The target is a DUF930 domain-containing protein from Xenorhabdus.

Target sequence: MCYAKYLTCLGISCLVFSSAIQAEPPTFQLSQNQQKYLQQQIDKQVIDKSALKDINKWSDAKKIAEFICRPFALPIIQQHHKDADKVFLGDVSPDSIKLMSSSELVGAGMYRTDNGWKNIQFSCKLDATGKPQSFNYEDAKVPKLPMGPGPVVPPDKEK

Starting minibinder sequence: DALEEIRESLERMLRSFEKGQDEDITVRVFREKLFRLSQKDLGDEEAEEALRRFMRALRHYRNKPKEDAKEKAIKAARELLEILQ

A model of the two together, with the target as the first chain:
Amino acid sequence: MCYAKYLTCLGISCLVFSSAIQAEPPTFQLSQNQQKYLQQQIDKQVIDKSALKDINKWSDAKKIAEFICRPFALPIIQQHHKDADKVFLGDVSPDSIKLMSSSELVGAGMYRTDNGWKNIQFSCKLDATGKPQSFNYEDAKVPKLPMGPGPVVPPDKEK
Amino acid sequence: DALEEIRESLERMLRSFEKGQDEDITVRVFREKLFRLSQKDLGDEEAEEALRRFMRALRHYRNKPKEDAKEKAIKAARELLEILQ
Repeated sequence: MCYAKYLTCLGISCLVFSSAIQAEPPTFQLSQNQQKYLQQQIDKQVIDKSALKDINKWSDAKKIAEFICRPFALPIIQQHHKDADKVFLGDVSPDSIKLMSSSELVGAGMYRTDNGWKNIQFSCKLDATGKPQSFNYEDAKVPKLPMGPGPVVPPDKEK
Repeated sequence: DALEEIRESLERMLRSFEKGQDEDITVRVFREKLFRLSQKDLGDEEAEEALRRFMRALRHYRNKPKEDAKEKAIKAARELLEILQ
């Protein structure tokens, strides 16, 4: 009588332990040096400090895209498109950019030339201190929503 | 209140425009909030129409960053603020 109920309790405990370990996704914690560099870039680039209350709510991926990868990307794109004058990484969707690790940001973006906006897919790699190491991109076919900084559809195409 | 968030953010954006800081992060922060809030029923058809006019003027200025387009975007923003008073 006593032994059957006792054995059932042991089985449940093992399953619960295994499930708890697998339920937590890996989190990319920026190192202290990476967070410090990111904060320095935010402070340098944000002139209107009233914007900080909104920026502070952003994910690390969005902050890195805006303040580290974006300014690094422009001169690289200009090597192939000398008339490029603006770069934007990500859009209003949180899925438009993603940290694959503490050292790699990927996502959708766009750049502007005299011929208008061009959509891209990009990869931005960072060193251990959070500084940008490389930016690679390729043209993308799917336009993004104009919630980002650039227009998606020119007025004459909205007809 | 969505209308109050629009009003506050628009005032911040206008200050940045008047300081010549119109291309940067303040405008992007504001555009993100605007598009998110514009998906909601604002309950004021005049405000919704004025918001659409402003967003179009801002998009045009960013596509063609000329001084006259900037002035038109500022004017549209101020018209929207008047409605939101």

All structures and effects of sequence changes described here are computed predictions, not measurements.

## Trial 1

Asp24Ile + Ile25Phe + Arg59Tyr ranks lower than the starting design, the initial template, and yields no reliable binding mode. In the template, Asp24 grazes target Ile47, Ile25 rests against target Glu66 and Phe67, and Arg59 against target Pro151. A bulkier ring at 25 may fit poorly.

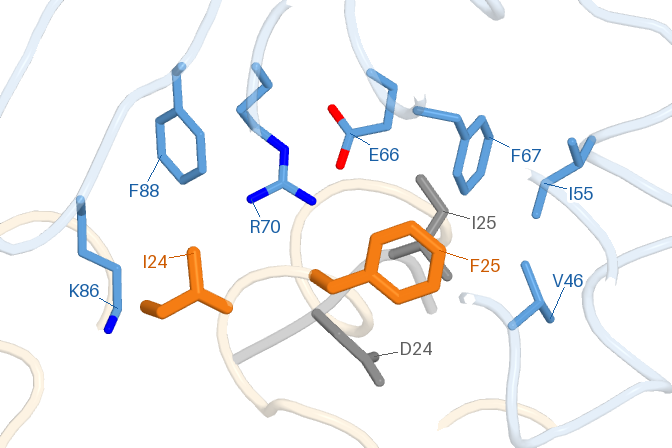
Ile25Phe and Asp24Ile with target Glu66 and Phe67, showing old side chains in gray, new ones in orange and target residues in blue. Throughout, dashed lines are the polar contacts of just the one model drawn; the text follows the consensus of the predictions, so the two can differ.

## Trial 2

Arg28Pro + Arg31Ser + Glu32Arg is computed to be unfavorable, leaving the placement uncertain. The template's Arg28 and Glu32 form salt bridges with target Glu66 and Lys62, respectively. Proline probably disturbs helix 2, while Arg32 would face a like charge.

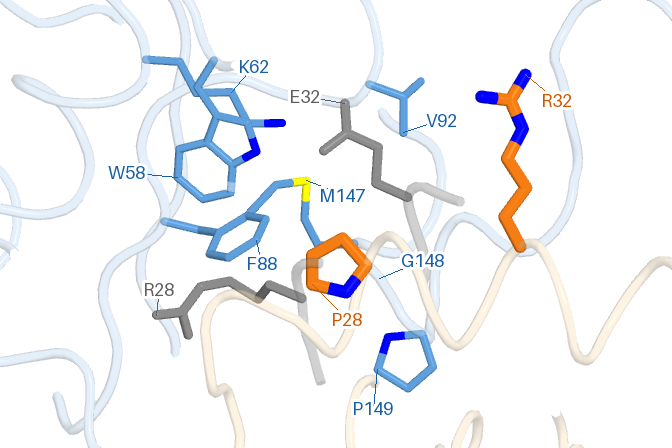
Arg28Pro and Glu32Arg with target Lys62, Phe88 and Val92.

## Trial 3

With Arg15Leu + Lys33Asp + Phe35Tyr, the modelled interface deteriorates and no clear pose emerges. Arg15 has no steady partner, and Phe35 contacts target Pro146. Lys33 pairs with target Asp54, which would likely repel an aspartate.

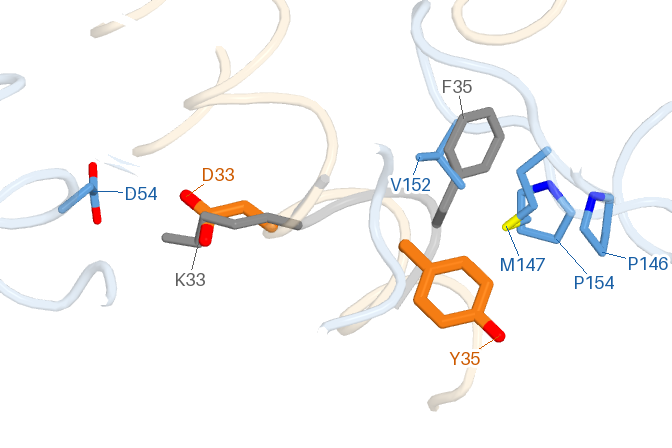
Phe35Tyr and Lys33Asp with target Asp54 and Pro146.

## Trial 4

Arg28Tyr + Lys33His + Arg36Phe is inferior by the score and cannot be placed reliably. Arg36 makes no lasting contact, so the likelier cost is removing the positive charges that pair with target Glu66 and Asp54.

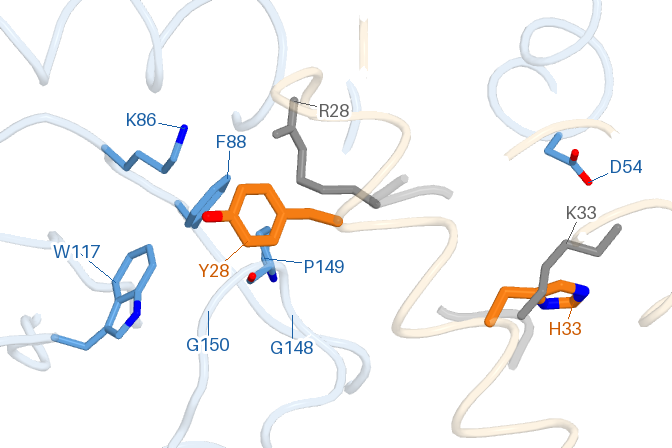
Arg28Tyr and Lys33His, overlaid on the template's pose, with target Asp54 and Phe88.

## Trial 5

Arg31Glu + Arg56Trp + Arg59Asn ranks about level with the template, which is retained. The binder shifts, and Trp56 lies along target Val152 to Pro155, where arginine had little contact. Residue 59 moves from target Pro151 to Met147, which Glu31 also brushes. Lost packing of binder Arg12 on target Ser50 and binder Arg62 on target Pro149 may offset the new nonpolar contact.

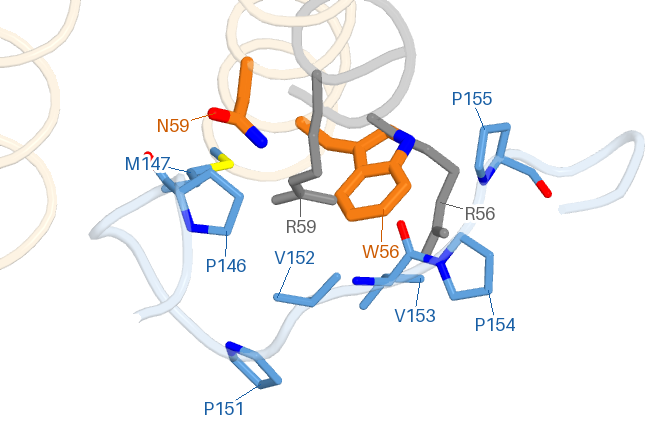
Arg56Trp and Arg59Asn with target Met147 and Pro151 to Pro155.

## Trial 6

Glu32Lys + Arg59Met + Asn63Thr is predicted to bind more weakly, with no well-defined orientation. Asn63 only skims target Arg112 and Trp117. As in trial 2, a positive residue replaces the partner of target Lys62, suggesting repulsion.

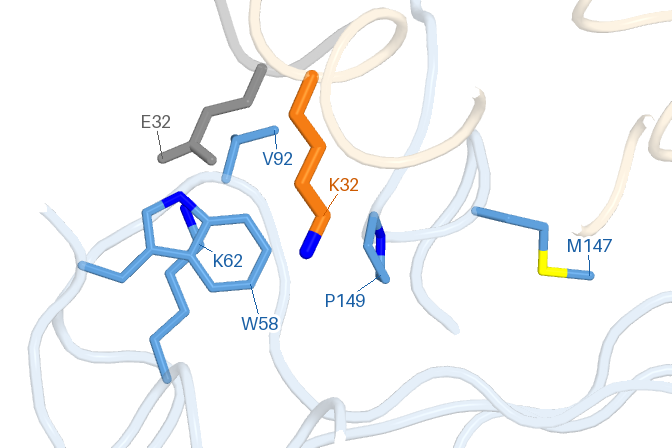
Glu32Lys with target Trp58, Lys62 and Val92.

## Trial 7

Arg28Lys + Glu32Ser + Arg62Thr ranks lower, and its pose is unresolved. Lysine keeps the charge at 28 but has less reach, and serine cannot form the salt bridge to target Lys62. Threonine may also lose Arg62's packing on target Pro149.

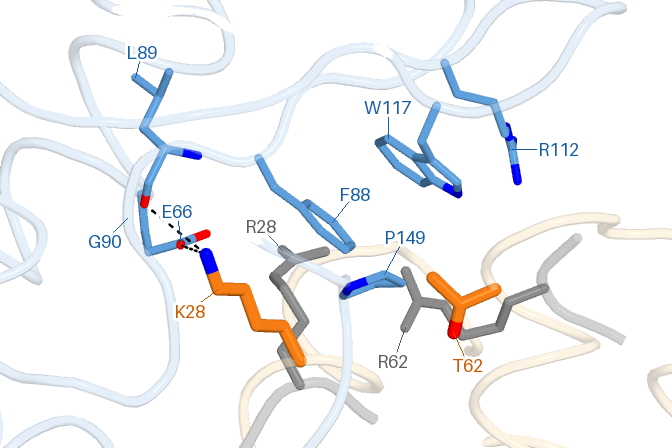
Arg62Thr and Arg28Lys with target Glu66, Arg112 and Pro149.

## Trial 8

Arg12Lys + Arg28Leu is computed to be unfavorable and docks unreliably. The template's Arg12 touches target Ser50 and pairs with Asp54, a bridge lysine might preserve. Leu28 could cover target Phe88, as arginine does, but offers no charge to Glu66.

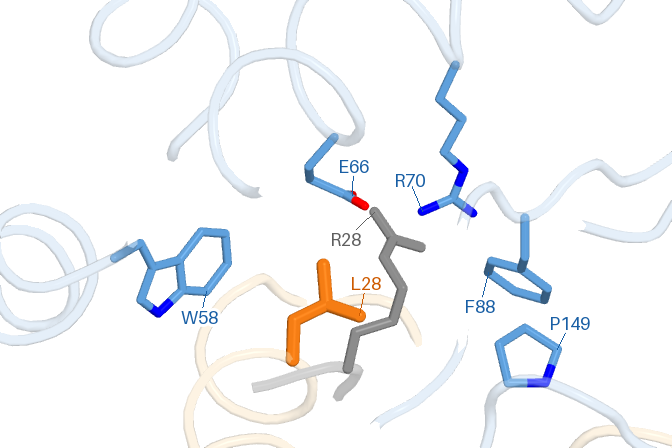
Arg28Leu with target Glu66, Arg70 and Phe88.

## Trial 9

The modelled interface deteriorates with Glu8Ser + Arg28His + Lys33His, and the binder's position becomes uncertain. Glu8 has no consistent contact. The short, mostly neutral histidines are probably poor partners for target Glu66 and Asp54.

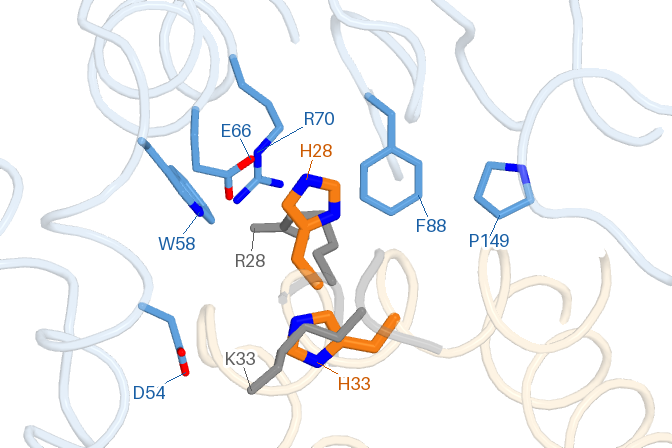
Arg28His and Lys33His with target Asp54 and Glu66.

## Trial 10

Arg12Ser + Val29Asn + Arg31His is inferior by the score, without a dependable pose. Serine gives up the salt bridge to target Asp54. Asparagine puts a polar group where Val29 meets target Trp58, plausibly a further cost.

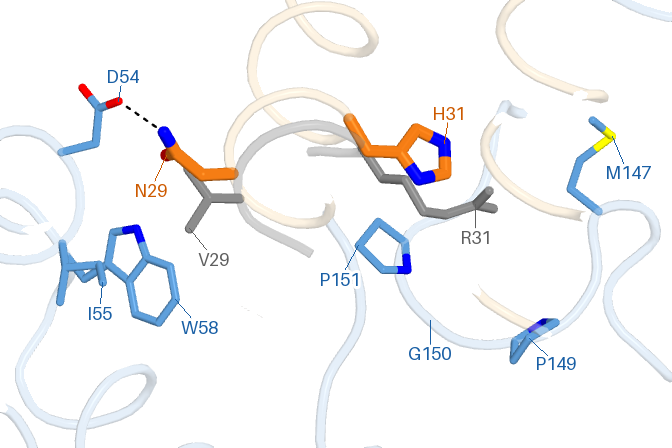
Val29Asn and Arg31His with target Asp54, Trp58 and Pro149.

## Trial 11

Val29Ser + Asn63Tyr ranks lower and also lacks a settled placement. Serine offers target Trp58 less nonpolar surface than valine. Tyrosine might crowd target Arg112 and Trp117, but the two effects cannot be separated.

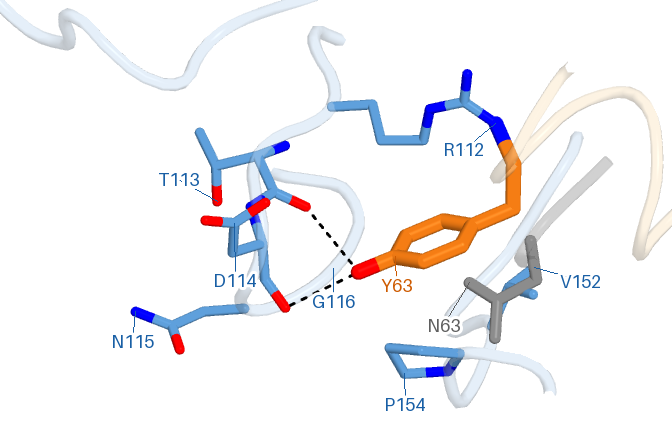
Asn63Tyr with target Arg112 to Gly116.

## Trial 12

Arg31Leu + Arg62Gln is superior by the score and becomes the template. Arg31 grazed target Pro149 and Gly150, whereas Leu31 has no steady partner. Residue 62 trades a backbone hydrogen bond with target Arg112 and packing on Pro149 for a backbone hydrogen bond with Lys86 and packing on Phe88. The binder shifts, bringing its Glu23 against target Ile47. Shedding positive charge near target Lys86 and Arg112 may help, though neither change is tested alone.

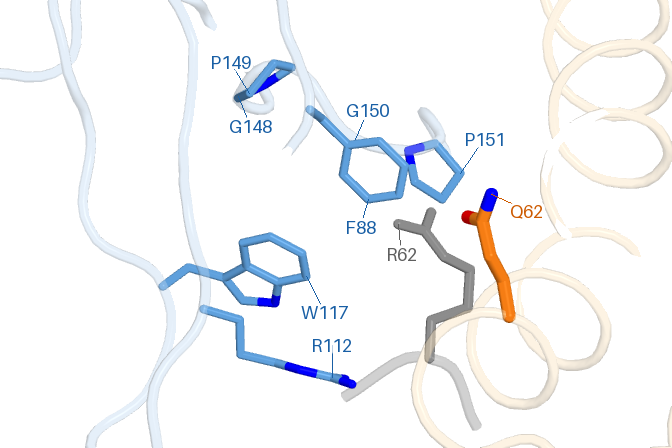
Arg62Gln with target Phe88, Arg112 and Pro149.

## Trial 13

Glu23Arg + Glu32Ala is predicted to bind far more weakly than the new template, and no credible pose remains. Glu23 hydrogen-bonds to the backbone of target Ile47 and Asp48, a role arginine may not fill. Alanine removes the salt bridge to target Lys62 and most of the side chain that touches Val92.

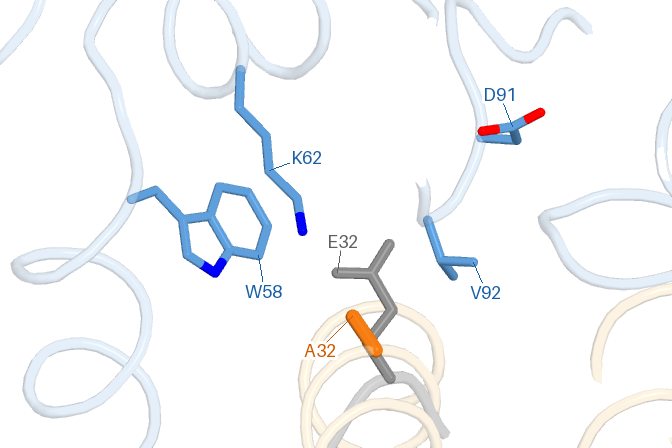
Glu32Ala with target Lys62 and Val92.

## Trial 14

Glu23Val + Arg59Pro ranks much lower, with the complex poorly defined. Valine cannot make Glu23's side-chain hydrogen bonds. Proline replaces an arginine now resting on target Val153 and may distort helix 3.

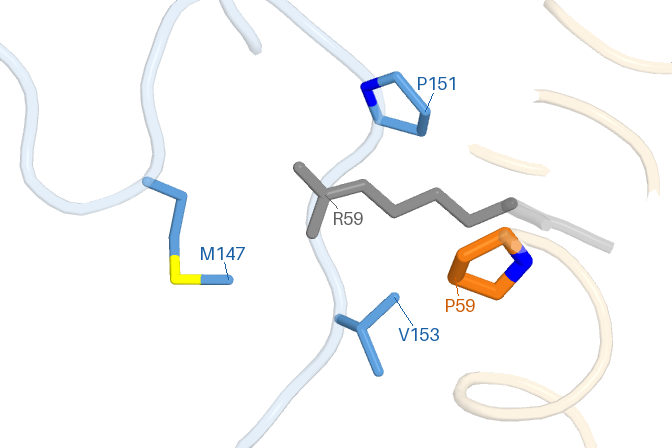
Arg59Pro, overlaid on the template's pose, with target Pro151 and Val153.

## Trial 15

With Ser16Leu + Asp24Asn + Leu31Tyr, the modelled interface improves greatly, and all three changes enter the template. Residue 16 exchanges a hydrogen bond to target Asp48 for packing against Ile47. Residue 24 gives up salt bridges with target Arg70 and Lys86, instead contacting Ile47 and hydrogen-bonding to the Gln45 backbone. Tyr31 lies against target Pro151 and hydrogen-bonds to its backbone, where leucine made no lasting contact.

As the pose shifts, binder Arg12 moves its salt bridge from target Asp54 to Asp48 and hydrogen-bonds to Ser50. Binder Gln21 replaces Glu23 against target Ile47. Better coverage of this nonpolar side chain and the new backbone bonds plausibly share the credit.

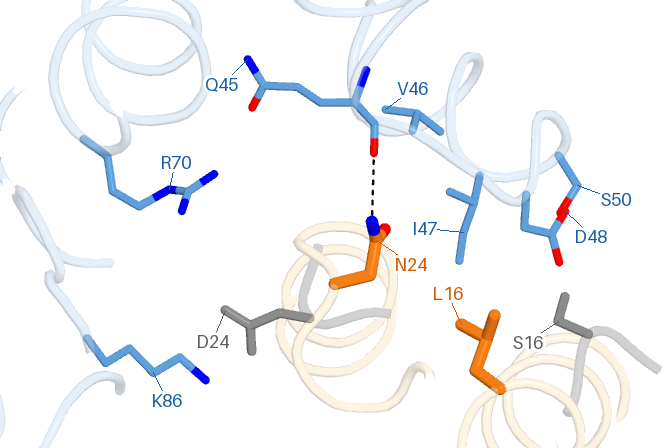
Asp24Asn and Ser16Leu with target Gln45, Ile47, Asp48, Arg70 and Lys86.

## Trial 16

Ile25Val + Glu32Phe + Asn63Asp is computed to be favorable and is carried forward. Val25 keeps contact with target Gln45 and Phe67 while exchanging Glu66 for Arg70. Phe32 loses the salt bridge but lies against target Trp58, Lys62, Asp91 and Val92, and removes a negative charge near Glu66. Asp63 retains asparagine's hydrogen bond to target Trp117, and binder Arg28 gains one to the target Gly90 backbone. The Lys62 salt bridge is thus dispensable here, perhaps because the ring supplies broad packing instead.

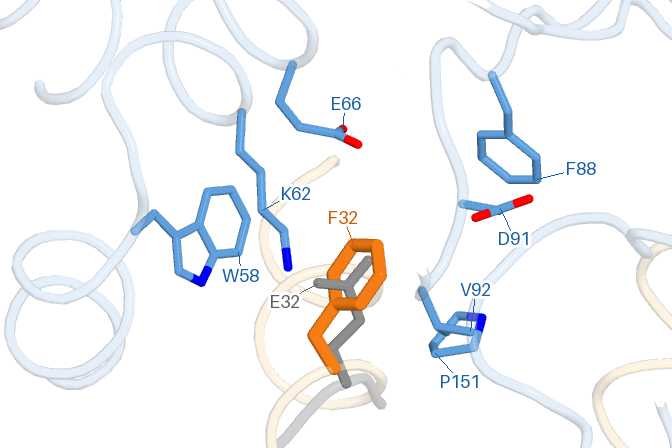
Glu32Phe with target Trp58, Lys62, Asp91 and Val92.

## Design preferences

The trial 16 design is the best overall, ranking far above the start with a confidently predicted interface.

Final sequence: DALEEIRESLERMLRLFEKGQDENVTVRVFYFKLFRLSQKDLGDEEAEEALRRFMRALRHYQDKPKEDAKEKAIKAARELLEILQ

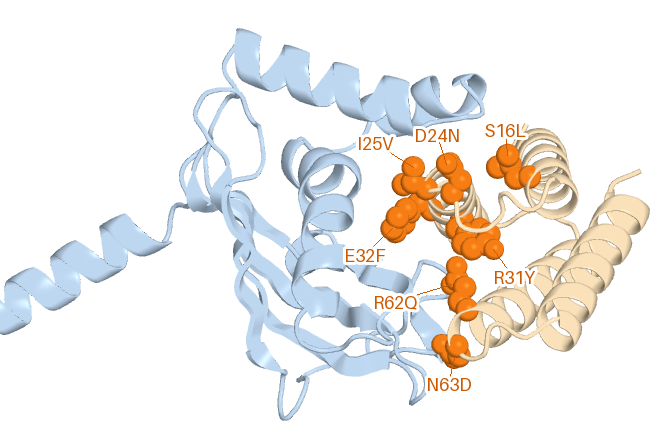
The final complex, with the target in pale blue, the binder in pale orange and side chains that differ from the start as orange spheres.

The predictions favor a largely nonpolar face on binder helix 2. Val25 meets target Phe67, Val29 meets Ala51, Ile55 and Trp58, and aromatic residues at 31, 32 and 35 cover Pro151, Trp58, Val92 and Pro154. Nearby, binder Leu16, Gln21 and Asn24 gather around target Ile47.

Charged partners complete the site: binder Arg12, Arg28 and Lys33 pair with target Asp48, Glu66 and Asp54, respectively, and binder Glu23 with target Lys86 and Arg112. Polar binder residues at 62 and 63 hydrogen-bond to target Arg112 and Trp117, with 62 making backbone bonds.

Because changes were always combined, individual preferences remain inferences. The predictions disfavor replacing Arg12, Glu23, Arg28 or Lys33, placing polar residues at 29 or small or positive ones at 32, and introducing proline into the contacting helices.